Side-chain substitutions in a minibinder against an HPt domain

The target is an HPt domain-containing protein from Gammaproteobacteria.

Target sequence: MSQTAMDAGAFAEMKELMGSSFIEIITMCLQNLPEQLIQVEAAIKSQDADALFNVAHKMKSSCGSIGAFGLAKKIEVIELIGRDGTTNVSEQAYEELLSSATQVISILTAELATDGT

Starting minibinder sequence: MSKKKAERYVKLIIELIDAIEAYFGSDDDDEGKQFFDILAEVLKKGGIEERFKALRKALEKKDNPSDKKKFLKELRKFKKELKEFMKKEK

Co-folded model of the target and the binder:
């Protein structure tokens, strides 16, 4: 059974706490996530463990700030592999990362489409 | 602000600091600055800025981080102070 990529309660709490700043942070996450996924793939393909760790570390921190805890857990798997000095990311771990990230992107896109007040 | 809401604000601030550290540590200065600008705004809107005015000033002076090691050291010190503040508020 797959984990939910976004903790809906935490997401709502962050939205309440941040007020107008919430739009800014989710916009930045939407701008960065697709590029960071490309960087993950490139790091795996080039067998660059330091690059893998660095991009995963950035992704994990920004996802935590918006309540995307399920995605952050998938990112942490990638981060730890890179920290250990390898790029031995299983196809399953990579596919789970992509699936979870797609869910978050969809949620953030929907939030930006409805938030104008 | 309730104690529970204040704890959430401090946790959010720590997450933003971690992101700033990660992006500047990777020489992604543009993105690091974006997170830093958001941190400054969150501090202002949450009312926490008044409690940490001196530290906010220090963070504003790092908008040209040619000495990133020194900037990151000050940022880590600020994070430690936030964690100590949370212990005192229990």
């Amino acid at each position: 059974m797959s984990q939910t990529a976004m903790d809906a309660g935490a997401f709502a709490e962050m939205k309440e706490l941040m007020g107008s700043s919430f739009i800014e942070i989710i916009t930045m996450c939407l701008q960065n996530l697709p590029e960071q996924l490309i960087q993950v793939e490139a790091a795996i393909k080039s067998q660059d463990a330091d690059a893998l760790f660095n991009v995963a570390h950035k992704m994990k921190s920004s996802c935590g700030s918006i309540g995307a805890f399920g995605l952050a857990k998938k990112i942490e798997v990638i981060e730890l592999i890179g920290r250990d000095g390898t790029t031995n990311v299983s196809e399953q771990a990579y596919e789970e990362l992509l699936s979870s990230a797609t869910q978050v992107i969809s949620i953030l896109t929907a939030e930006l489409a409805t938030d104008g007040t | 602000m309730s104690k529970k809401k204040a704890e959430r604000y401090v946790k959010l601030i720590i997450e933003l600091i971690d992101a700033i550290e990660a992006y500047f540590g990777s020489d992604d200065d543009d993105e690091g600055k974006q997170f830093f600008d958001i941190l400054a705004e969150v501090l202002k809107k949450g009312g926490i800025e008044e409690r940490f005015k001196a530290l906010r000033k220090a963070l504003e002076k790092k908008d040209n981080p040619s000495d990133k090691k020194k900037f990151l050291k000050e940022l880590r010190k600020f994070k430690k102070e936030l964690k100590e503040f949370m212990k005192k508020e229990k």

All structures and binding effects here are computed estimates, and only experiments could confirm them.

The first candidate puts leucine in place of Ala22 and phenylalanine in place of Glu41, which shifts predicted binding unfavorably. In the starting binder, Ala22 of helix 1 rests against the target's His57 and Lys58, while Glu41 of helix 2 only grazes the target's Ser21. The variant has no reliable modelled pose. Leucine may crowd a site that fits a methyl group, but either substitution could be responsible. The starting design remains the current lead.

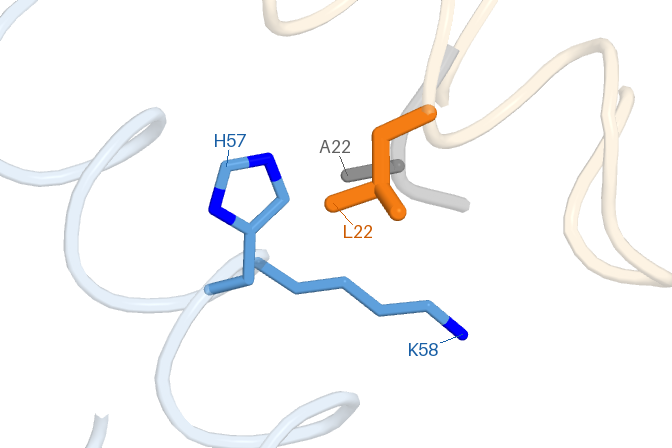
Leucine in place of Ala22 near the target's His57 and Lys58, with the old side chain gray, the new one orange and target residues blue. Throughout, dashed lines are the polar contacts of just the one model drawn; the text counts only contacts that most of the models share.

With leucine in place of Lys5 and methionine in place of Glu41, the binder is predicted to hold the target less firmly. Both original residues sit at the fringe, Lys5 of helix 1 brushing the target's Glu16 and Leu17, and Glu41 its Ser21. No dependable pose emerges, and such faint contacts do not explain the decline. Neither substitution is kept.

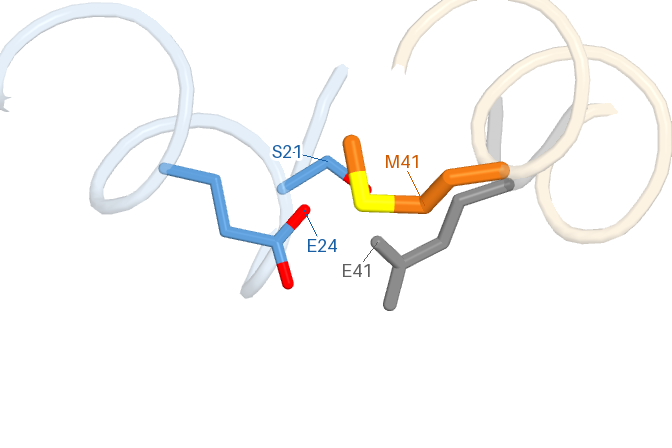
Methionine in place of Glu41, overlaid on the earlier pose beside the target's Ser21 and Glu24.

At first look, alanine in place of Arg8 with asparagine in place of Gln34 seems to hurt predicted binding. In the current lead, Arg8 of helix 1 forms a salt bridge with the target's Glu13, and Gln34 of helix 2 lies against the target's Met28. The variant cannot be placed with confidence. Alanine has no charge to offer and asparagine has less reach than glutamine, so both contacts may suffer. The pair is dropped.

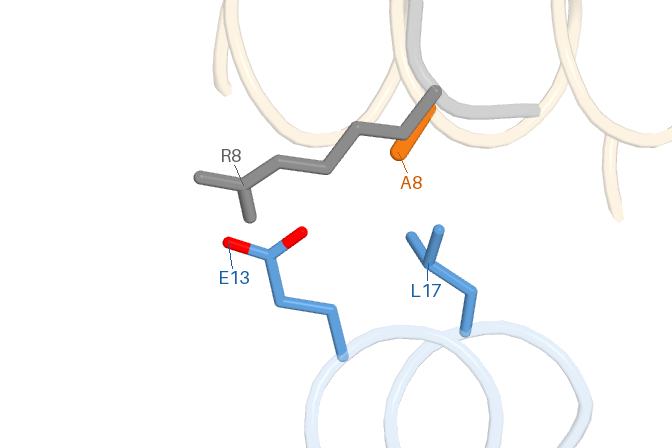
Alanine in place of Arg8, overlaid on the earlier pose near the target's Glu13 and Leu17.

For the candidate with lysine in place of Glu15 and arginine in place of Lys83, predicted binding strength is higher than for the current lead. Glu15, in helix 1, lies against the target's Gly64 and Ser65. Lysine keeps Ser65 and trades Gly64 for Met14, whose greasy side chain plausibly suits lysine's long hydrocarbon stem. Position 83, in helix 4, has no lasting target contact with either residue. Lys15 is thus the likelier contributor, though it is not tested alone. Both substitutions enter the current lead.

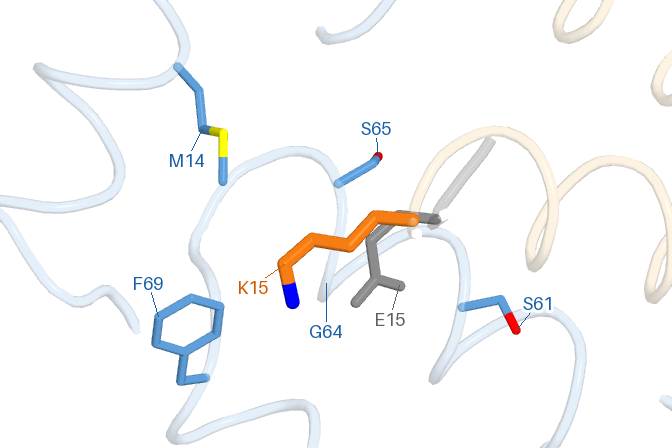
Lysine in place of Glu15 among the target's Met14, Gly64, Ser65 and Phe69.

Predicted affinity after putting arginine in place of Asp18 and isoleucine in place of Gln34 is greatly reduced. Asp18, in helix 1, scarcely reaches the target's Ser61, while Gln34 leans on the target's Met28. Isoleucine might seem a natural partner for methionine, yet no trustworthy pose results. Its branched shape may fit poorly, or the charge reversal at position 18 may be costly. The current lead stands.

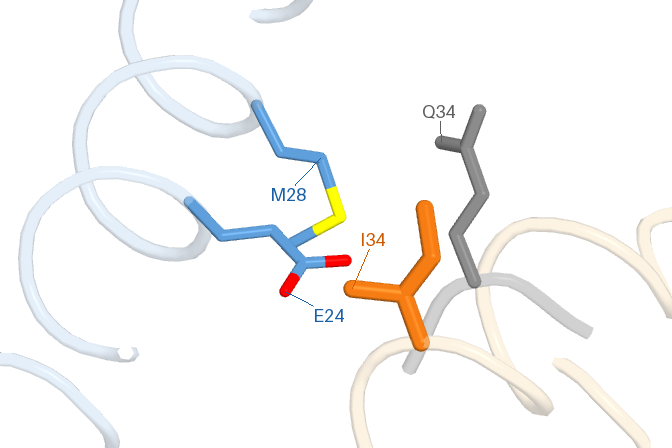
Isoleucine in place of Gln34 near the target's Glu24 and Met28.

Glycine in place of Ala19 and leucine in place of Phe35, introduced into the current lead, move predicted binding in an unfavorable direction. Ala19, in helix 1, sits against the target's Ser61, which glycine hardly reaches. Phe35, in helix 2, covers the target's Ile25, Met28 and Ser62, while leucine retains only Met28. Elsewhere the binder's Tyr23 gains contact with the target's Met28, and its Tyr9 loses the target's Leu17. The smaller side chains probably leave the interface underfilled, and they are not kept.

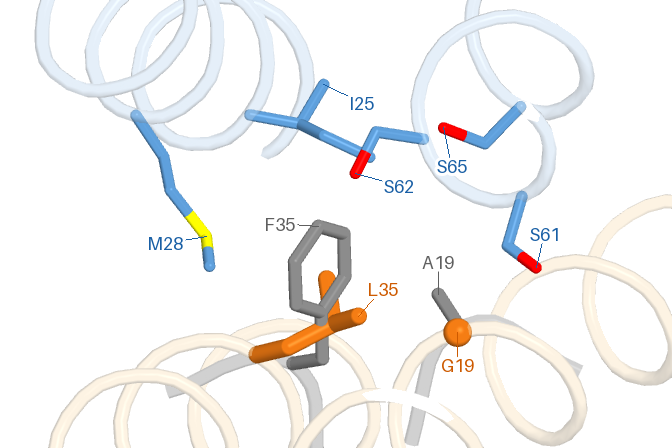
Leucine in place of Phe35 and glycine in place of Ala19, with the target's Ile25, Met28, Ser61 and Ser62.

With valine in place of Leu12 and glutamate in place of Lys15, the binder's predicted grip on the target is weaker. Leu12, in helix 1, nestles against the target's Leu17 and Met18, and Lys15 against its Met14 and Ser65. The variant's pose is uncertain. Valine may be too short for this hydrophobic patch, and restoring glutamate may undo the earlier gain, but the effects cannot be separated. Leu12 and Lys15 stay.

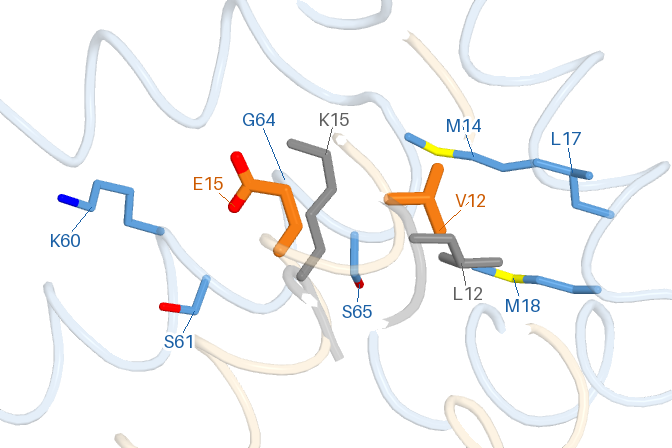
Glutamate in place of Lys15 and valine in place of Leu12, near the target's Met14, Leu17, Met18 and Ser65.

A quick assessment of proline in place of Ala19 with tyrosine in place of Phe35 suggests that they help predicted binding. Proline keeps alanine's contact with the target's Ser61. Tyrosine preserves the ring's packing against the target's Ile25 and Met28, and its hydroxyl adds a hydrogen bond to the target's Ser62. An aromatic ring with a polar tip seems well matched to a greasy patch bordered by serine. Proline often strains a helix, and whether it contributes here or is merely tolerated is unresolved. Both join the current lead.

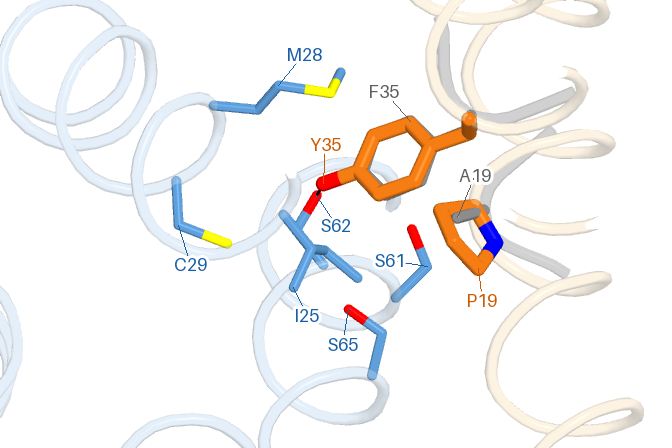
Tyrosine in place of Phe35 and proline in place of Ala19, with the target's Ile25, Met28, Ser61 and Ser62.

For the variant with proline in place of Ala22 and leucine in place of Glu31, computed binding strength is far below that of the current lead. Ala22 adjoins the target's His57 and Lys58, while Glu31, in helix 2, skims its Met28 and Asn32. No convincing pose is found. Another proline so close to Pro19 could distort helix 1, although losing the charge at position 31 may also matter. The candidate is set aside.

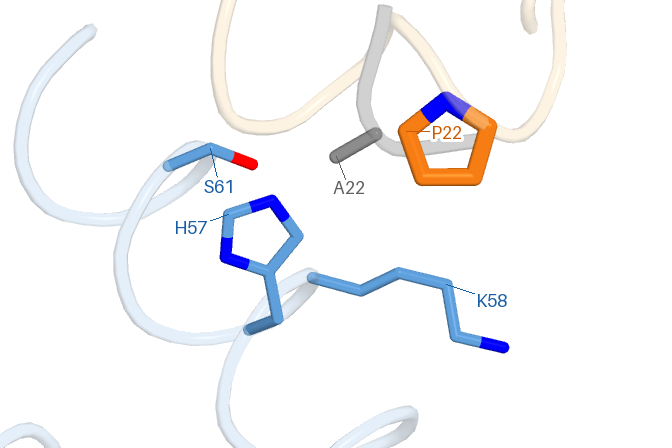
Proline in place of Ala22, overlaid on the earlier pose by the target's His57, Lys58 and Ser61.

After leucine in place of Ala22 and aspartate in place of Glu31, predicted affinity falls sharply. The variant has no reliable pose in which to follow Ala22's former contacts with the target's His57 and Lys58. Aspartate keeps the charge of a residue that hardly meets the target, so suspicion falls mainly on leucine's bulk. The current lead is unchanged.

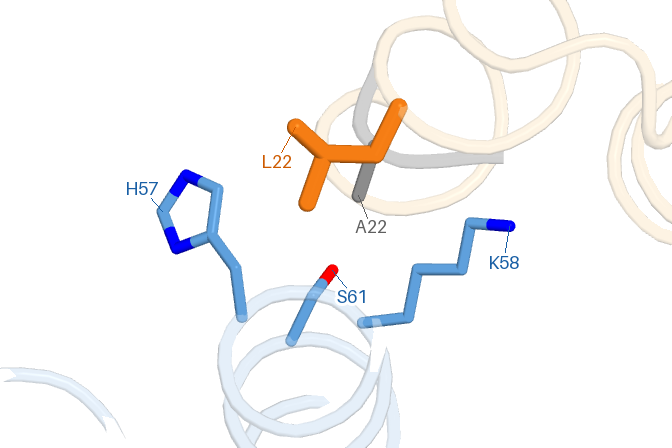
Leucine in place of Ala22 against the target's His57, Lys58 and Ser61.

Alanine in place of Asp28 and histidine in place of Tyr35 shift predicted binding very unfavorably. Asp28, in a binder loop, forms a salt bridge with the target's Lys58, which alanine cannot do. Histidine is smaller and more polar than tyrosine, so it may neither cover the target's Ile25 and Met28 nor reach its Ser62. With no credible pose for the variant, these remain inferences. Both substitutions are discarded.

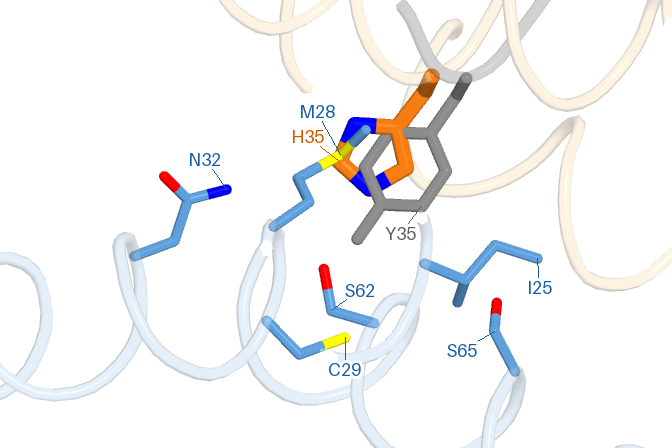
Histidine in place of Tyr35 near the target's Ile25, Met28 and Ser62.

With glutamine in place of Ala22 and lysine in place of Glu31, the binder is expected to hold the target much less firmly. Its placement becomes uncertain. Glutamine is polar where leucine is greasy, so size may be the shared difficulty beside the target's His57 and Lys58. The charge reversal at position 31, near the target's Met28 and Asn32, is another possible cause. Neither is carried forward.

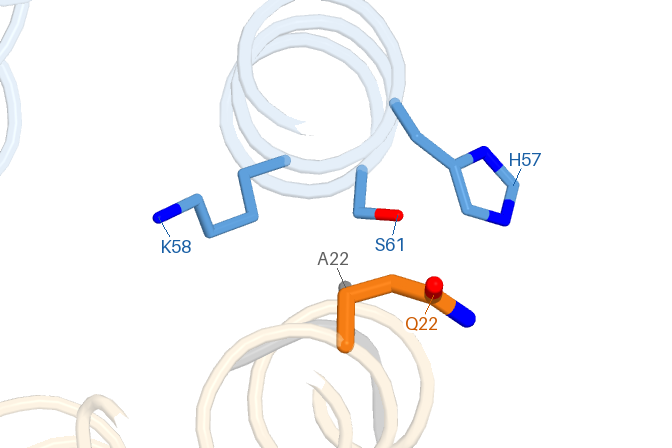
Glutamine in place of Ala22 beside the target's His57, Lys58 and Ser61.

On a quick reading, methionine in place of Leu16 with tyrosine in place of Pro19 seems to hurt predicted binding badly. In helix 1 of the current lead, Leu16 touches the target's Met18 and Pro19 its Ser61. The variant yields no secure pose. Position 19 accommodates alanine and proline, so a large ring may simply not fit, though methionine could also unsettle the packing at position 16. The current lead stays.

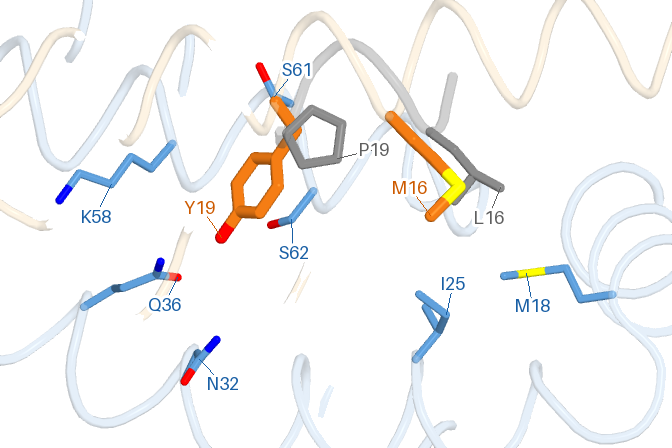
Tyrosine in place of Pro19 and methionine in place of Leu16, near the target's Met18, Lys58, Ser61 and Ser62.

Modelled binding strength for the candidate with tyrosine in place of Asp18 and leucine in place of Ala22 is much lower than for the current lead. Both grow bulkier on the same face of helix 1, where Asp18 grazes the target's Ser61 and Ala22 meets its His57 and Lys58. No dependable pose remains. Leucine at position 22 has now fared poorly with different partners, which strengthens the case for crowding. The pair is rejected.

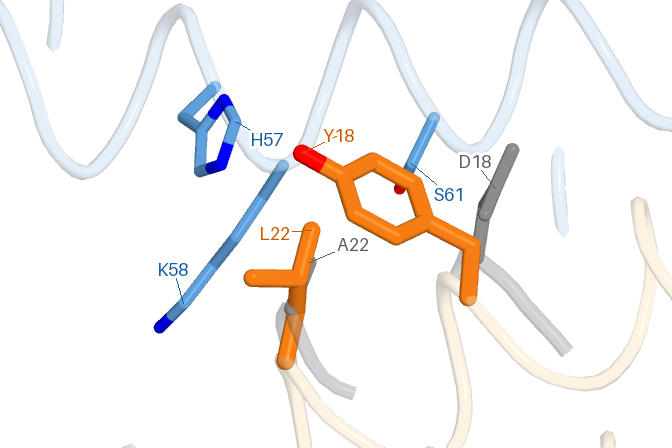
Leucine in place of Ala22 and tyrosine in place of Asp18, facing the target's His57, Lys58 and Ser61.

Predicted affinity with arginine in place of Ala22 and serine in place of Asp28 is strongly reduced. Both original residues engage the target's Lys58, Ala22 by packing and Asp28 through a salt bridge. The variant cannot be positioned reliably. Bringing a large positive side chain toward that lysine while removing its negative partner would plausibly cause both crowding and repulsion. Ala22 and Asp28 are retained.

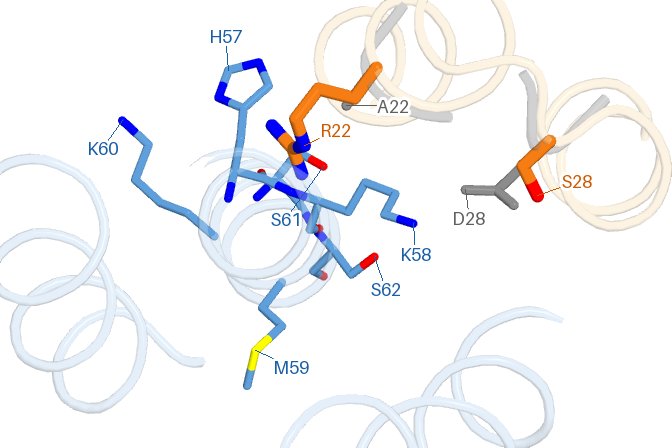
Arginine in place of Ala22 and serine in place of Asp28, overlaid on the earlier pose around the target's His57 and Lys58.

Leucine in place of Tyr23 and valine in place of Ile38 give a large unfavorable shift in predicted binding. Tyr23, in helix 1, hydrogen-bonds to the target's Gln36 and Ser62 and lies along its Lys58, and leucine keeps only the packing. In helix 2, Ile38 contacts the target's Glu24 and Ile25, whereas valine meets Met18, Ser21 and Ile25.

Other contacts rearrange. The binder's Leu16 gains the target's Met14, and its Glu31 engages the target's Met28 and Asn32. However, the binder's Arg8 loses a salt bridge to the target's Glu16, and its Leu12 and Ser26 part from the target's Met18 and Lys58, respectively. The gains apparently cannot offset these losses and the missing tyrosine hydroxyl, and the candidate is dropped.

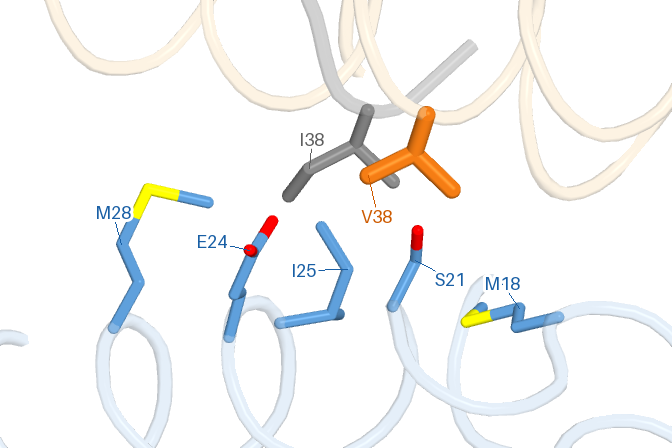
Valine in place of Ile38 among the target's Met18, Ser21, Glu24 and Ile25.

With asparagine in place of Ser26 and arginine in place of Lys45, the binder is predicted to hold the target more firmly. Asparagine, in helix 1, keeps serine's contact with the target's Lys58 and extends to its Asn54. In helix 2, Lys45 hydrogen-bonds to the target's Ser20 and Ser21, whereas arginine bonds to the backbone of its Leu17 and lies against its Met18. The binder's Pro19 also picks up the target's Ser65. Arginine's broad, hydrogen-donating head may suit this helix end, though asparagine could share the credit. Both pass into the current lead.

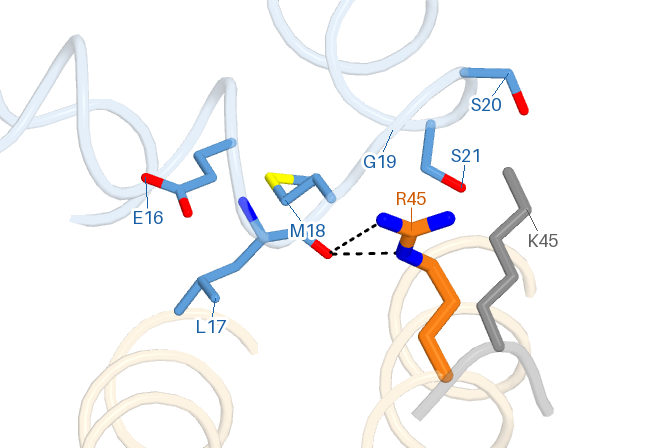
Arginine in place of Lys45 beside the target's Leu17, Met18, Ser20 and Ser21.

At a glance, phenylalanine in place of Leu16 with valine in place of Arg45 appears very harmful to predicted binding. Both original residues touch the target's Met18, and Arg45 also bonds to the backbone of its Leu17. No trustworthy pose is obtained. Valine's side chain cannot make that bond, and phenylalanine may fit less neatly than leucine. The current lead is kept.

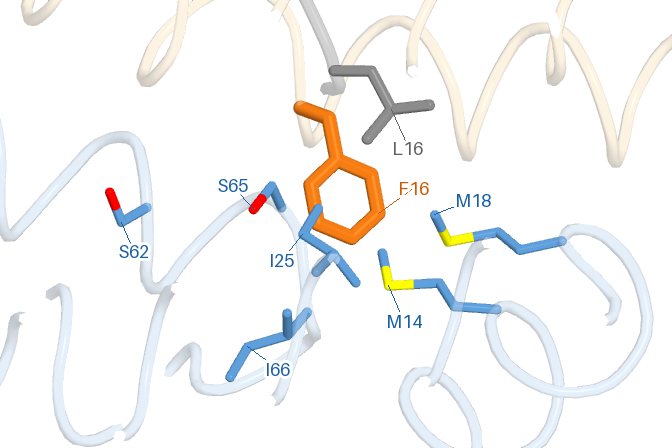
Phenylalanine in place of Leu16, overlaid on the earlier pose near the target's Met14, Met18 and Ile25.

For the variant with phenylalanine in place of Tyr9 and tyrosine in place of Ile38, predicted binding strength is far lower than for the current lead. At position 9, in helix 1, phenylalanine still touches the target's Leu17 but loses tyrosine's hydrogen bond to its backbone. Tyr38 keeps the target's Glu24 and Ile25 and adds Ser21. The binder's Arg45 gains a bond to the target's Met18 backbone, but its Arg8, Leu12 and Tyr35 lose their packing with the target's Leu17, Met18 and Ile25, respectively. The larger ring at position 38 may push the surfaces apart, compounding the lost hydroxyl. Neither substitution is adopted.

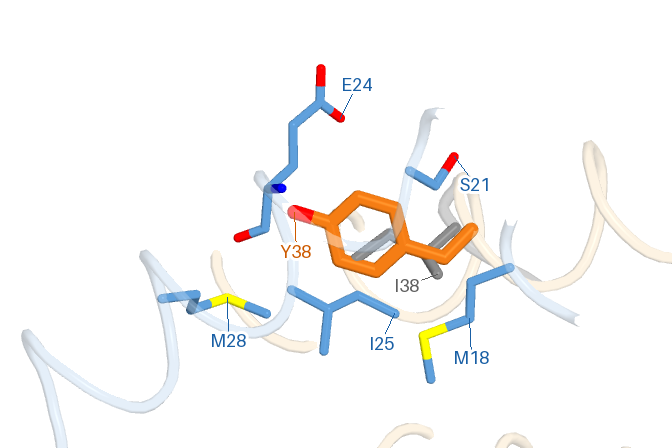
Tyrosine in place of Ile38 near the target's Ser21, Glu24 and Ile25.

The best design overall carries Lys15, Pro19, Asn26, Tyr35, Arg45 and Arg83. It is predicted to bind far better than the starting design, and its interface is modelled with confidence.

Final sequence: MSKKKAERYVKLIIKLIDPIEAYFGNDDDDEGKQYFDILAEVLKRGGIEERFKALRKALEKKDNPSDKKKFLKELRKFKKELREFMKKEK

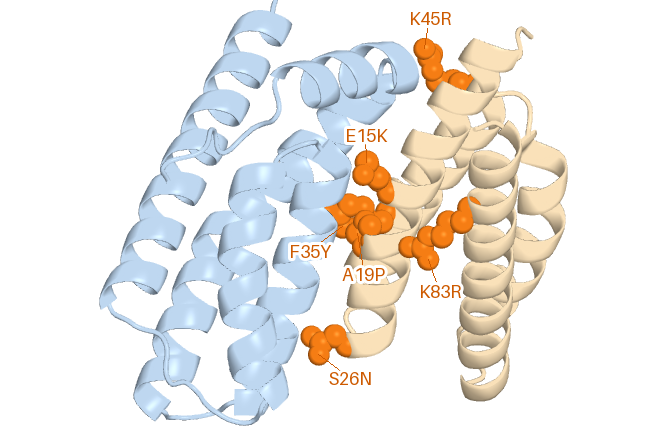
The whole final complex, with the target pale blue, the binder pale orange and side chains that differ from the start as orange spheres.

Because the substitutions come in pairs, the preferences at individual positions are inferences. The predictions favor well-fitted hydrophobic cover for the target's Met14, Leu17 and Met18, supplied by the binder's Leu12, Leu16 and Val42 and the stem of Lys15, which also reaches the target's Phe69. On the target's Ile25 and Met28 they favor the binder's Tyr35, flanked by Ile38 and Gln34.

Around this packing they favor polar groups with specific partners. The binder's Tyr23 bonds to the target's Gln36 and Ser62, its Tyr35 to the same serine, and its Tyr9 and Arg45 to the target's Leu17 backbone. The binder's Arg8 pairs with the target's Glu13 and Glu16, and its Asp28 with the target's Lys58, while its Asn26 lies against that lysine and the target's Asn54.

Where helix 1 passes the target's Lys58 and Ser61, the predictions favor compact residues, with alanine at binder position 22 and proline or alanine at 19. They disfavor extra bulk at either site, proline at 22, glycine at 19, smaller side chains at 12 and 35, resizing Ile38, and removing the charges and hydroxyls that have partners on the target.